The site on this bacterial HTH arsR-type domain-containing protein posed a problem of shape as much as chemistry. It was a broad, largely helical surface of aromatic and aliphatic side chains, edged with polar and charged groups, and a binder had to cover it without crowding it or stranding polar atoms away from water. All structures and binding effects described here were computed, and none was measured in a laboratory.

The target sequence was: MGKKVRSFERIFKSLGNPVRLHILKEISQEPICVSNIAKRLKISNPLTSHHIKILERENLVIRTKEGVYVRYVLNKEGFDALVVNFYKYLGIEMEIENIPKFLRTIKGIEDFLTKQPKLK

The starting design, a 74-residue minibinder, was: DPEFLLKIPEELIEEAKKELEELKENGNSEIKEIIKKLLGQILTIVLRVVILDDDEKKIVKIFNDMKKIIKELD

Predicted structure:
């Protein structure tokens, strides 16, 4: 409904959690189900499912069905949209070389980093 | 393992903190704009790094610092 300051506070709180960051990393490597994530993180299935539900609410992961199995993958469009919406929230123009499509590749990250000379 | 990737958002956070101190002393609207641009760059880089780097504590700190800086801009 409304796009409020509270929305970005919620999103940053959702991403500012070490368990959820670890879950995101596992999901980024391959489509993976709750039980395998829980095993790798050494936490319970209900707790893992809880964290994944938060990430899904933020549009950062997508569930897929594979027969009877439910697996999760990254929602790369959701990550891109998060950046676009943040620039809009701040009321500033997004620089064209920072266009989110390169967020999906390691090469795009490396190219972006080489344009930040004070970090060389 | 790209340790290099976390250095950039960490340095941008420190730059934003310096500009925030300048804003408190001077109240200059140009400084506010600089801080907003830094926040946008930080988010753009950090979202790429969250899936690449194992240092979750540093990433959590970056998000917490961003939240704090945004709060102080209001």
């Amino acid at each position: 409904m409304g796009k409020k300051v509270r929305s970005f506070e919620r999103i940053f709180k959702s991403l500012g959690n070490p368990v959820r960051l670890h879950i995101l990393k596992e999901i980024s490597q391959e489509p993976i189900c709750v039980s395998n994530i829980a095993k790798r993180l050494k936490i319970s299935n209900p707790l893992t499912s809880h964290h994944i539900k938060i990430l899904e609410r933020e549009n950062l992961v997508i569930r897929t069905k594979e027969g009877v199995y439910v697996r999760y993958v990254l929602n790369k469009e959701g990550f891109d949209a998060l950046v676009v919406n943040f620039y809009k929230y701040l009321g500033i123009e997004m620089e064209i070389e920072n266009i989110p499509k390169f967020l999906r590749t390691i090469k795009g990250i490396e190219d972006f980093l080489t344009k930040q000379p004070k970090l060389k | 393992d790209p340790e290099f990737l976390l250095k950039i958002p960490e340095e941008l956070i420190e730059e934003a903190k310096k500009e925030l101190e300048e804003l408190k002393e001077n109240g200059n609207s140009e400084i506010k704009e600089i801080i907003k641009k830094l926040l946008g760059q930080i988010l753009t880089i950090v979202l790429r790094v969250v899936i690449l780097d194992d240092d979750e504590k540093k990433i959590v700190k970056i998000f917490n610092d961003m939240k704090k800086i945004i709060k102080e801009l209001d």

The binder met the target mainly through its second and third helices. Each step made changes to the best design so far, called the parent sequence, and was judged against it. Changed residues always belonged to the binder, and the residues they touched to the target.

The first step changed leucine 52 to methionine and phenylalanine 63 to tyrosine. Leu52, in helix 2, had grazed the target's Ile109, while Phe63, in helix 3, had rested against Phe12, Leu15 and Gly16. With these changes, the predicted interaction was severely undermined, and no reliable bound structure emerged. A hydroxyl may have been hard to accommodate in that nonpolar patch, though the methionine could also have contributed.

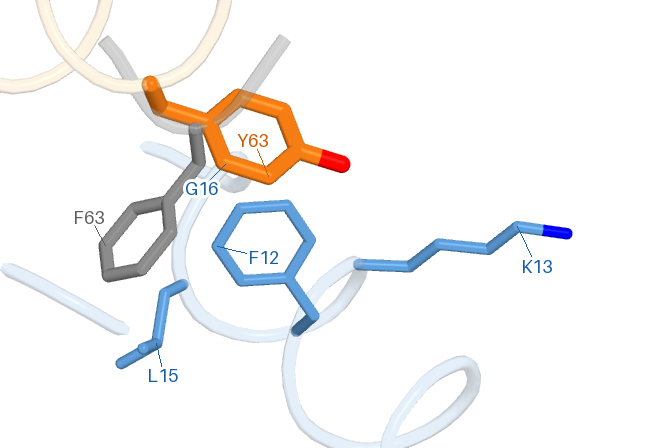
Phenylalanine 63 to tyrosine near the target's Phe12, Leu15 and Gly16, with the old side chain gray, the new one orange and target residues blue. Only one of the repeated predictions is pictured each time, with dashes for its possible hydrogen bonds; some don't hold up in repeat predictions, and the text doesn't count them.

Next came leucine 5 to arginine, glutamate 11 to lysine, glycine 40 to proline and isoleucine 51 to phenylalanine. Leu5 had touched the target's Leu113, Glu11 had no regular partner, the Gly40 backbone had hydrogen-bonded to Tyr87, and Ile51 had met Ser28 and Leu74. Predicted binding worsened greatly, and the complex could not be modeled with confidence. Proline, which disrupts helices, was a natural suspect within helix 2.

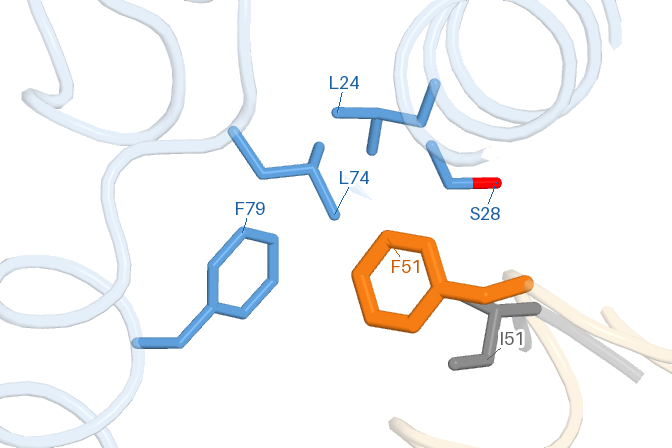
Isoleucine 51 to phenylalanine, with the target's Leu24, Ser28, Leu74 and Phe79.

The third step changed isoleucine 8 to asparagine and threonine 44 to alanine. Ile8, in helix 1, had no lasting target contact, and Thr44 had brushed Val83, Tyr87 and Leu103. Applied to this binder, the pair yielded a much looser predicted complex. The binder shifted, gaining hydrogen bonds to the target's Gly16 and Tyr89 while its Glu56 left Pro18 and Leu21. So little was lost at the changed positions that an indirect effect, perhaps on the binder's own packing, seemed plausible.

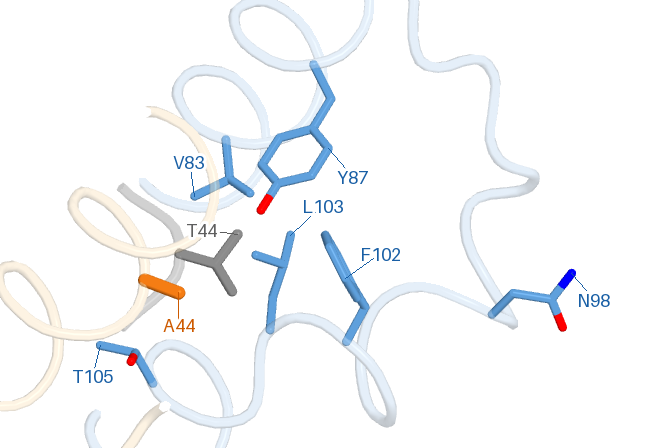
Threonine 44 to alanine, with the target's Val83, Tyr87 and Leu103.

Leucine 5 to phenylalanine was then paired with glutamate 56 to glycine. Leu5 had met the target's Leu113, and Glu56, at the start of helix 3, had lain against Pro18, Leu21 and His22, hydrogen-bonding to the His22 backbone. The variant's computed affinity was lower. Phe5 additionally reached Ile109 and Glu110, but Gly56 only skimmed Leu21 and His22. Glycine probably cost both surface coverage and helix stability.

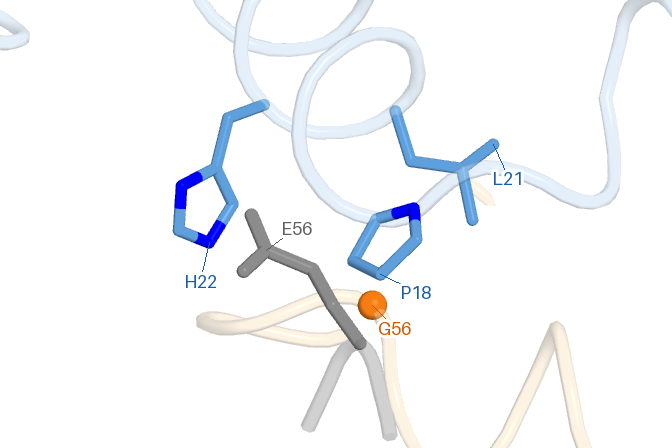
Glutamate 56 to glycine, with the target's Pro18, Leu21 and His22.

The fifth step changed isoleucine 8 to phenylalanine and threonine 44 to tryptophan, at positions with no steady contact and only light contact, respectively. Modeling suggested that the binder lost much of its affinity. Yet Phe8 reached the target's Phe102, and Trp44 met Val83, Ile99 and Leu113. These contacts did not explain the loss, although the rings may have been too bulky.

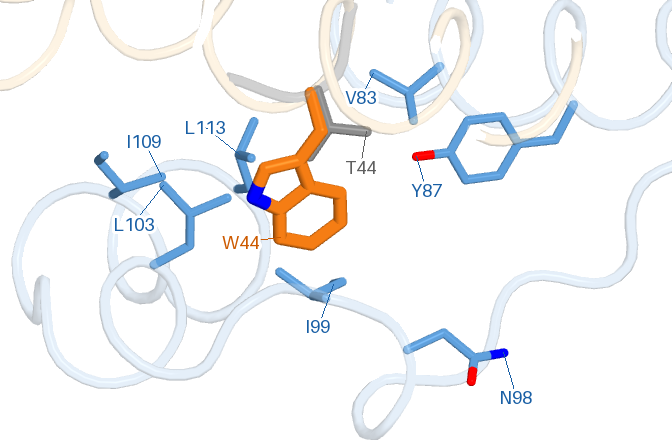
Threonine 44 to tryptophan, with the target's Val83, Tyr87, Ile99 and Leu113.

Leucine 47 to isoleucine and arginine 48 to phenylalanine followed, both in helix 2. Leu47 had sat against the target's Phe79 and Leu82, and Arg48 against Phe102, Leu103 and Ile109. Together the changes weakened the modeled interaction. Ile47 added Val83, while Phe48 exchanged Phe102 for Arg104. The contacts offered no clear cause, though isoleucine's branching near the backbone suits a helix less well than leucine's shape.

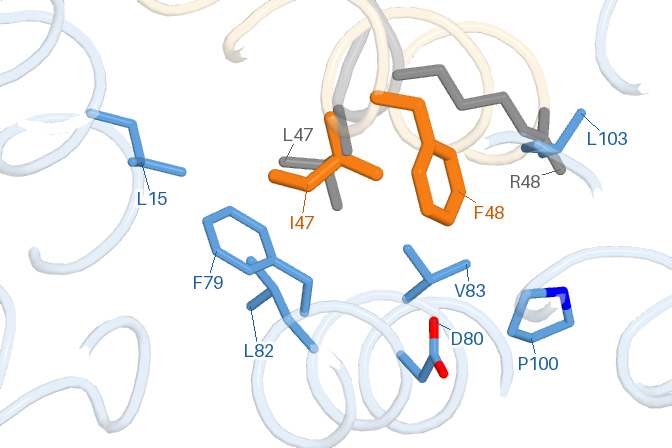
Arginine 48 to phenylalanine and leucine 47 to isoleucine, with the target's Phe79, Leu82, Val83 and Leu103.

The seventh step changed lysine 37 to aspartate and leucine 47 to asparagine. Lys37 had just reached the target's Ile92, whereas Leu47 had occupied the Phe79 and Leu82 patch. Predicted binding deteriorated sharply, leaving no trustworthy arrangement of the two chains. A short, polar amide was probably a poor match for those greasy neighbors.

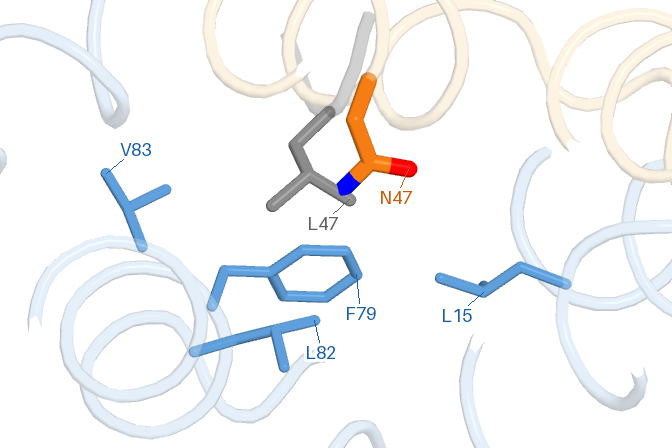
Leucine 47 to asparagine, overlaid on the earlier design's pose, with the target's Leu15, Phe79, Leu82 and Val83.

Then came leucine 47 to methionine and lysine 67 to arginine. Leu47 had touched the target's Phe79 and Leu82, and Lys67, in helix 3, had lightly met Glu9, Phe12 and Lys13. These changes yielded a tighter predicted binder, which became the parent sequence. Met47 extended its contacts to Leu15 and Val83, while Arg67 settled against its neighbors and formed a salt bridge with Glu9. Methionine's flexible, unbranched chain may have filled the hollow better, but either change could have supplied the gain.

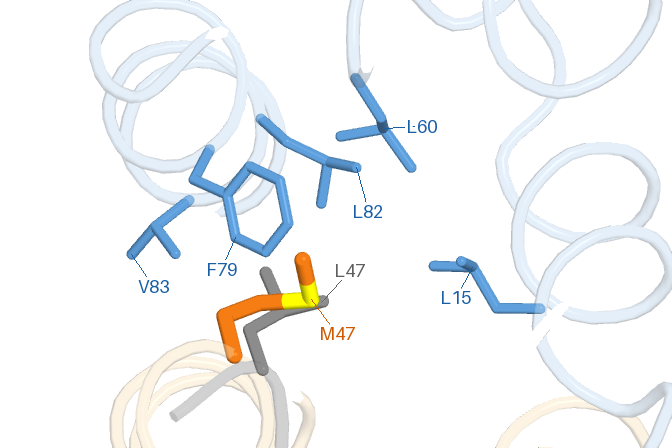
Leucine 47 to methionine, with the target's Leu15, Phe79, Leu82 and Val83.

The ninth step changed glutamine 41 to asparagine and valine 50 to alanine. Gln41 had touched the target's Pro100 and hydrogen-bonded through its backbone to Tyr87, while Val50 had met Phe79. Computed affinity fell below that of the new parent. Asn41 added hydrogen bonding to Tyr87 but lost Pro100, and Ala50 kept no steady partner. The lost nonpolar contact probably outweighed the polar gain.

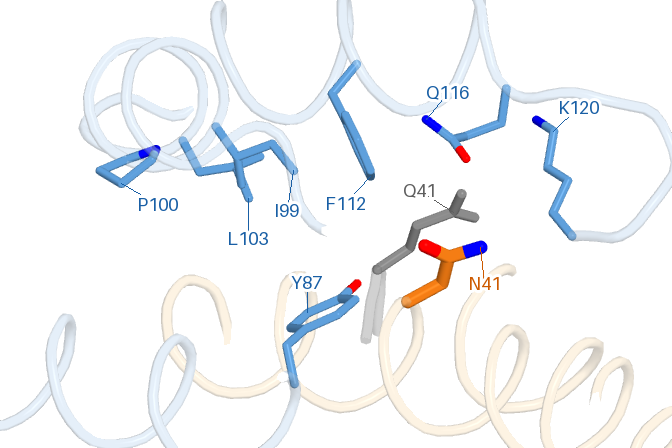
Glutamine 41 to asparagine, with the target's Tyr87, Ile99 and Pro100.

Leucine 39 to methionine accompanied phenylalanine 63 to valine. Leu39 had leaned on the target's Phe86, and Phe63 on Phe12 and Leu15. Modeling indicated a large loss of affinity, with no dependable pose. Valine may have left a cavity. Taken with the tyrosine variant, this hinted that position 63 needed both size and nonpolar character, though neither change was tested alone.

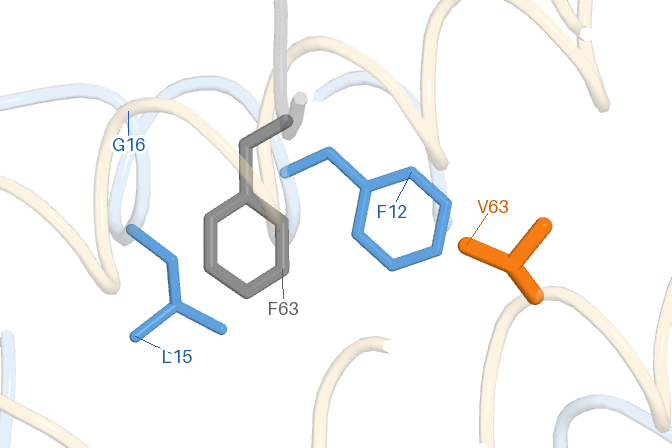
Phenylalanine 63 to valine, overlaid on the earlier design's pose, with the target's Phe12, Leu15 and Gly16.

The eleventh step changed lysine 37 to leucine, arginine 48 to asparagine, valine 50 to tryptophan and arginine 67 to tyrosine. Lys37 and Arg48 had grazed the target's Ile92 and Gln116, respectively, Val50 had met Phe79, and Arg67 had engaged Glu9, Phe12 and Lys13. The predicted interaction was badly undermined. Trp50 spread across Leu24, Lys25 and Phe79, Asn48 met Leu103, and the salt bridge disappeared. The binder's Leu43 and Ile51 lost Leu82 and Phe79, respectively, suggesting that tryptophan displaced nearby packing.

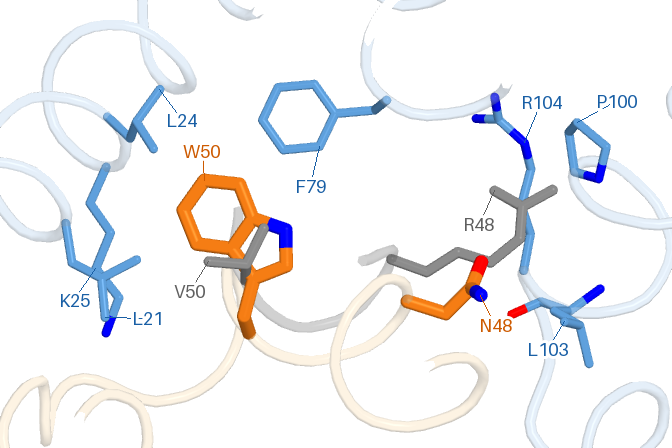
Arginine 48 to asparagine and valine 50 to tryptophan, with the target's Leu24, Lys25, Phe79 and Leu103.

Leucine 5 to valine and isoleucine 51 to lysine came next. Leu5 had no regular partner in this parent, while Ile51 had covered the target's Ser28, Leu74 and Phe79. Binding was predicted to worsen. Lys51 kept Leu74 and made a backbone hydrogen bond to Ser28 but lost Phe79, which suggested that a charged chain served this spot less well than a compact nonpolar one.

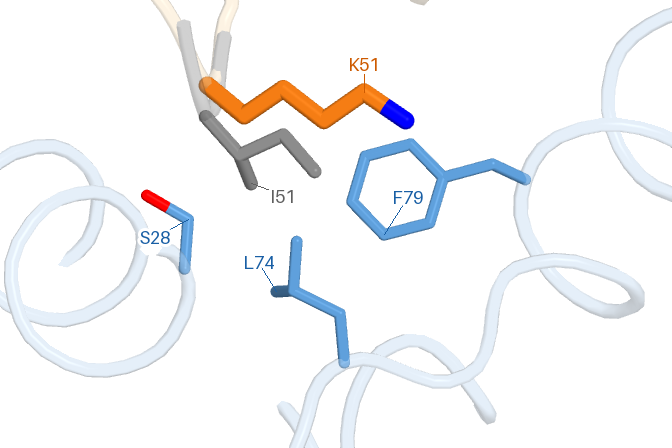
Isoleucine 51 to lysine, with the target's Ser28, Leu74 and Phe79.

The thirteenth step changed glycine 40 to valine and glutamate 56 to threonine. The Gly40 backbone had bonded to the target's Tyr87, and Glu56 had touched Leu21 and His22. The pair produced a looser binder in the model. Val40 met Phe86 and Tyr87 without the hydrogen bond, and Thr56 kept the same partners. Both newcomers branch near the backbone, which may have strained their helices or crowded Tyr87.

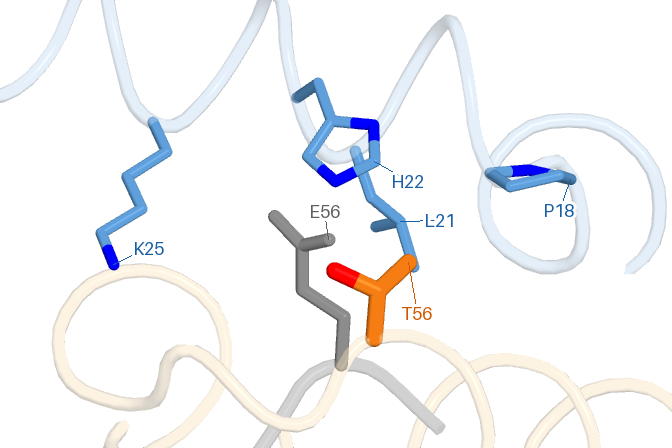
Glutamate 56 to threonine, with the target's Pro18, Leu21, His22 and Lys25.

Isoleucine 8 to threonine, lysine 37 to tyrosine, leucine 39 to asparagine and asparagine 64 to glycine were then combined. Ile8 had by now met the target's Phe102 and Ile106, Leu39 had touched Phe86, and Lys37 and Asn64 had brushed Ile92 and Gly16, respectively. Expected affinity was far lower, and no convincing complex was found. Making two hydrophobic contact residues polar was a plausible cause, as was placing glycine within a helix.

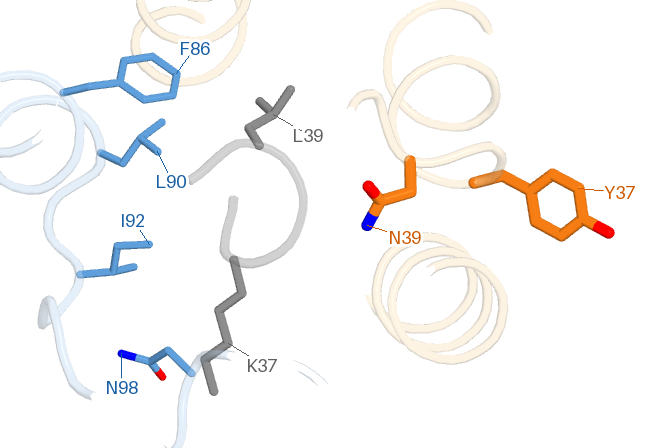
Leucine 39 to asparagine and lysine 37 to tyrosine, overlaid on the earlier design's pose, with the target's Phe86, Leu90 and Ile92.

The fifteenth step changed lysine 37 to glutamate and valine 60 to alanine. Lys37 had skimmed the target's Ile92, and Val60 had faced Gly16, Asn17 and Pro18. Modeling suggested that the binder gained affinity, and both changes were carried forward. Glu37 sat more firmly on Ile92, and Ala60 kept valine's partners. The binder's Lys57 now reached Pro18, its Val50 reached Leu24, and its Asn64 bonded to the Gly16 backbone. Alanine may have let helix 3 settle closer, although its effect was not separated from glutamate's.

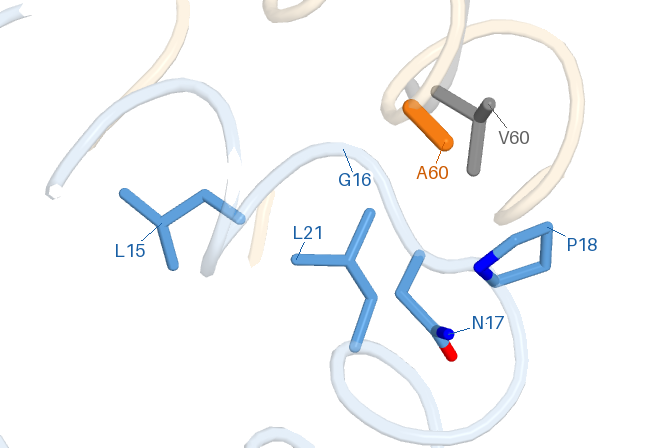
Valine 60 to alanine, with the target's Gly16, Asn17 and Pro18.

Phenylalanine 4 to glutamate was paired with lysine 36 to glutamine. Phe4 had no steady partner, and Lys36 had touched the target's Leu90. The predicted interaction was essentially undisturbed, and the parent sequence was retained. Gln36 still met Leu90, although Glu37 lost Ile92. The hydrocarbon stem at position 36 probably mattered more than its charge.

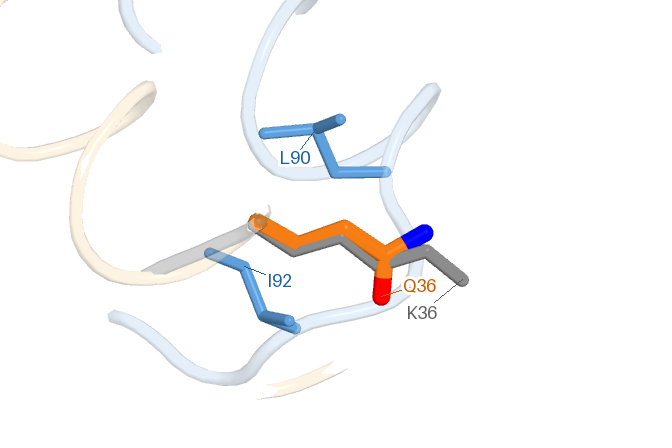
Lysine 36 to glutamine, with the target's Leu90 and Ile92.

The seventeenth step changed leucine 38 to isoleucine and leucine 43 to tyrosine. Leu38 had grazed the target's Lys118, while Leu43 had nestled among Phe12, Leu82, Val83 and Phe86. Computed binding worsened greatly. Ile38 had no steady contact, and Tyr43 hydrogen-bonded to the Leu82 and Val83 backbone, but the binder's Met47 lost Val83 and its Val50 lost Leu21. The larger, polar-tipped ring probably disturbed the core.

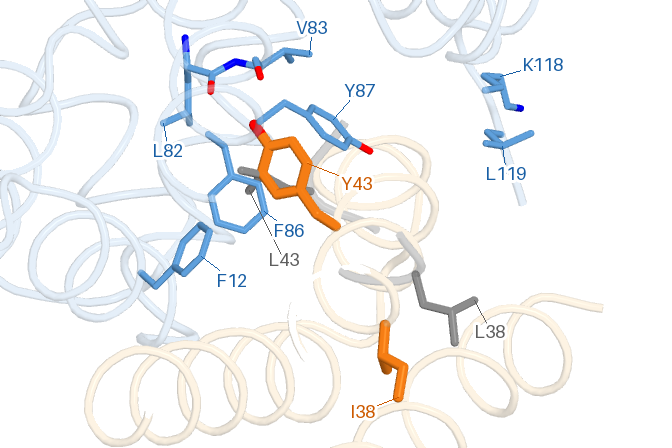
Leucine 43 to tyrosine and leucine 38 to isoleucine, with the target's Phe12, Leu82, Val83, Phe86 and Lys118.

Glycine 40 to alanine, isoleucine 59 to valine, arginine 67 to alanine and lysine 71 to valine followed. Gly40 had bonded to the target's Tyr87, Ile59 had touched Leu21, Arg67 had met Glu9 and Lys13, and Lys71 had brushed Glu9. The set yielded a tighter predicted binder and became the parent sequence. Ala40 rested on Tyr87, Val59 kept Leu21, Ala67 and Val71 met Glu9, and the binder's Ile70 and Asp74 reached Val5. Smaller side chains may have brought helix 3 closer, while alanine may have steadied helix 2. Arginine was evidently dispensable at position 67.

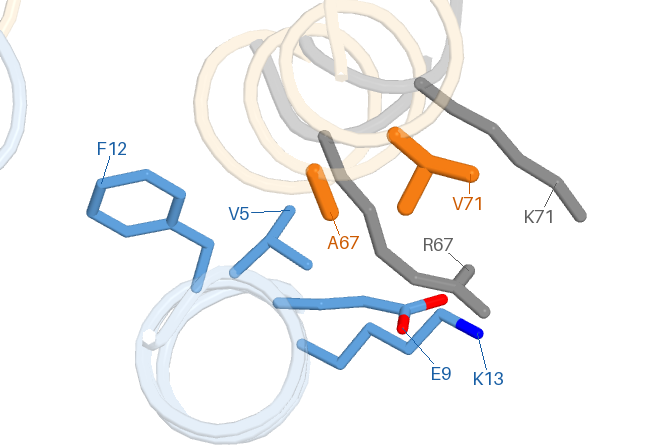
Arginine 67 to alanine and lysine 71 to valine, with the target's Val5, Glu9, Phe12 and Lys13.

The nineteenth step changed lysine 57 to valine and isoleucine 70 to arginine. Lys57 had touched the target's Pro18, and Ile70 had sat among Val5, Phe8, Glu9, Phe12 and Phe86. Modeled affinity was far lower. Val57 kept Pro18, but Arg70 abandoned its cluster to contact and hydrogen-bond with Tyr89. Losing that hydrophobic anchor was the likeliest cause.

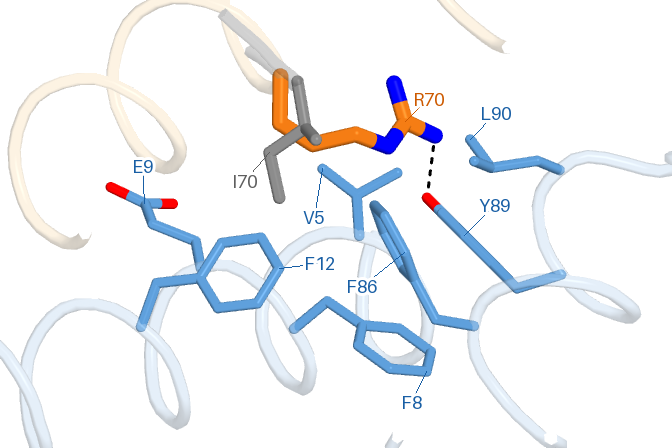
Isoleucine 70 to arginine, with the target's Val5, Phe8, Phe12, Phe86 and Tyr89.

The best design came from the eighteenth step and carried Glu37, Ala40, Met47, Val59, Ala60, Ala67 and Val71. It was predicted to bind far better than the starting design, with a confidently modeled interface.

Its sequence was: DPEFLLKIPEELIEEAKKELEELKENGNSEIKEIIKELLAQILTIVMRVVILDDDEKKVAKIFNDMAKIIVELD

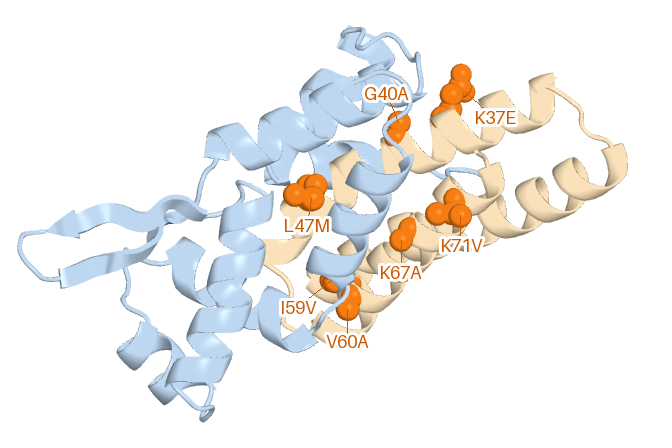
The final complex, with the target pale blue, the binder pale orange and side chains that differ from the start as orange spheres.

The predictions favored a well-fitted hydrophobic core, with the binder's Leu39, Leu43, Met47, Phe63 and Ile70 covering the target's Phe12, Leu15, Phe79, Leu82, Val83 and Phe86. Beside it they favored medium aliphatic side chains at binder positions 50 and 51, and alanine at 40, 60 and 67, facing the target's Tyr87, Gly16 and Glu9, respectively. At the polar rim, the best design kept Glu56 against the target's His22, Asp54 paired with Lys25, and Thr44 hydrogen-bonded to Tyr87. Since changes always came in groups, these preferences remained inferences. The predictions disfavored polar or charged groups in the core, oversized rings at positions 43, 44 and 50, new proline or glycine within the helices, and hydrogen bonds gained at the expense of nonpolar packing.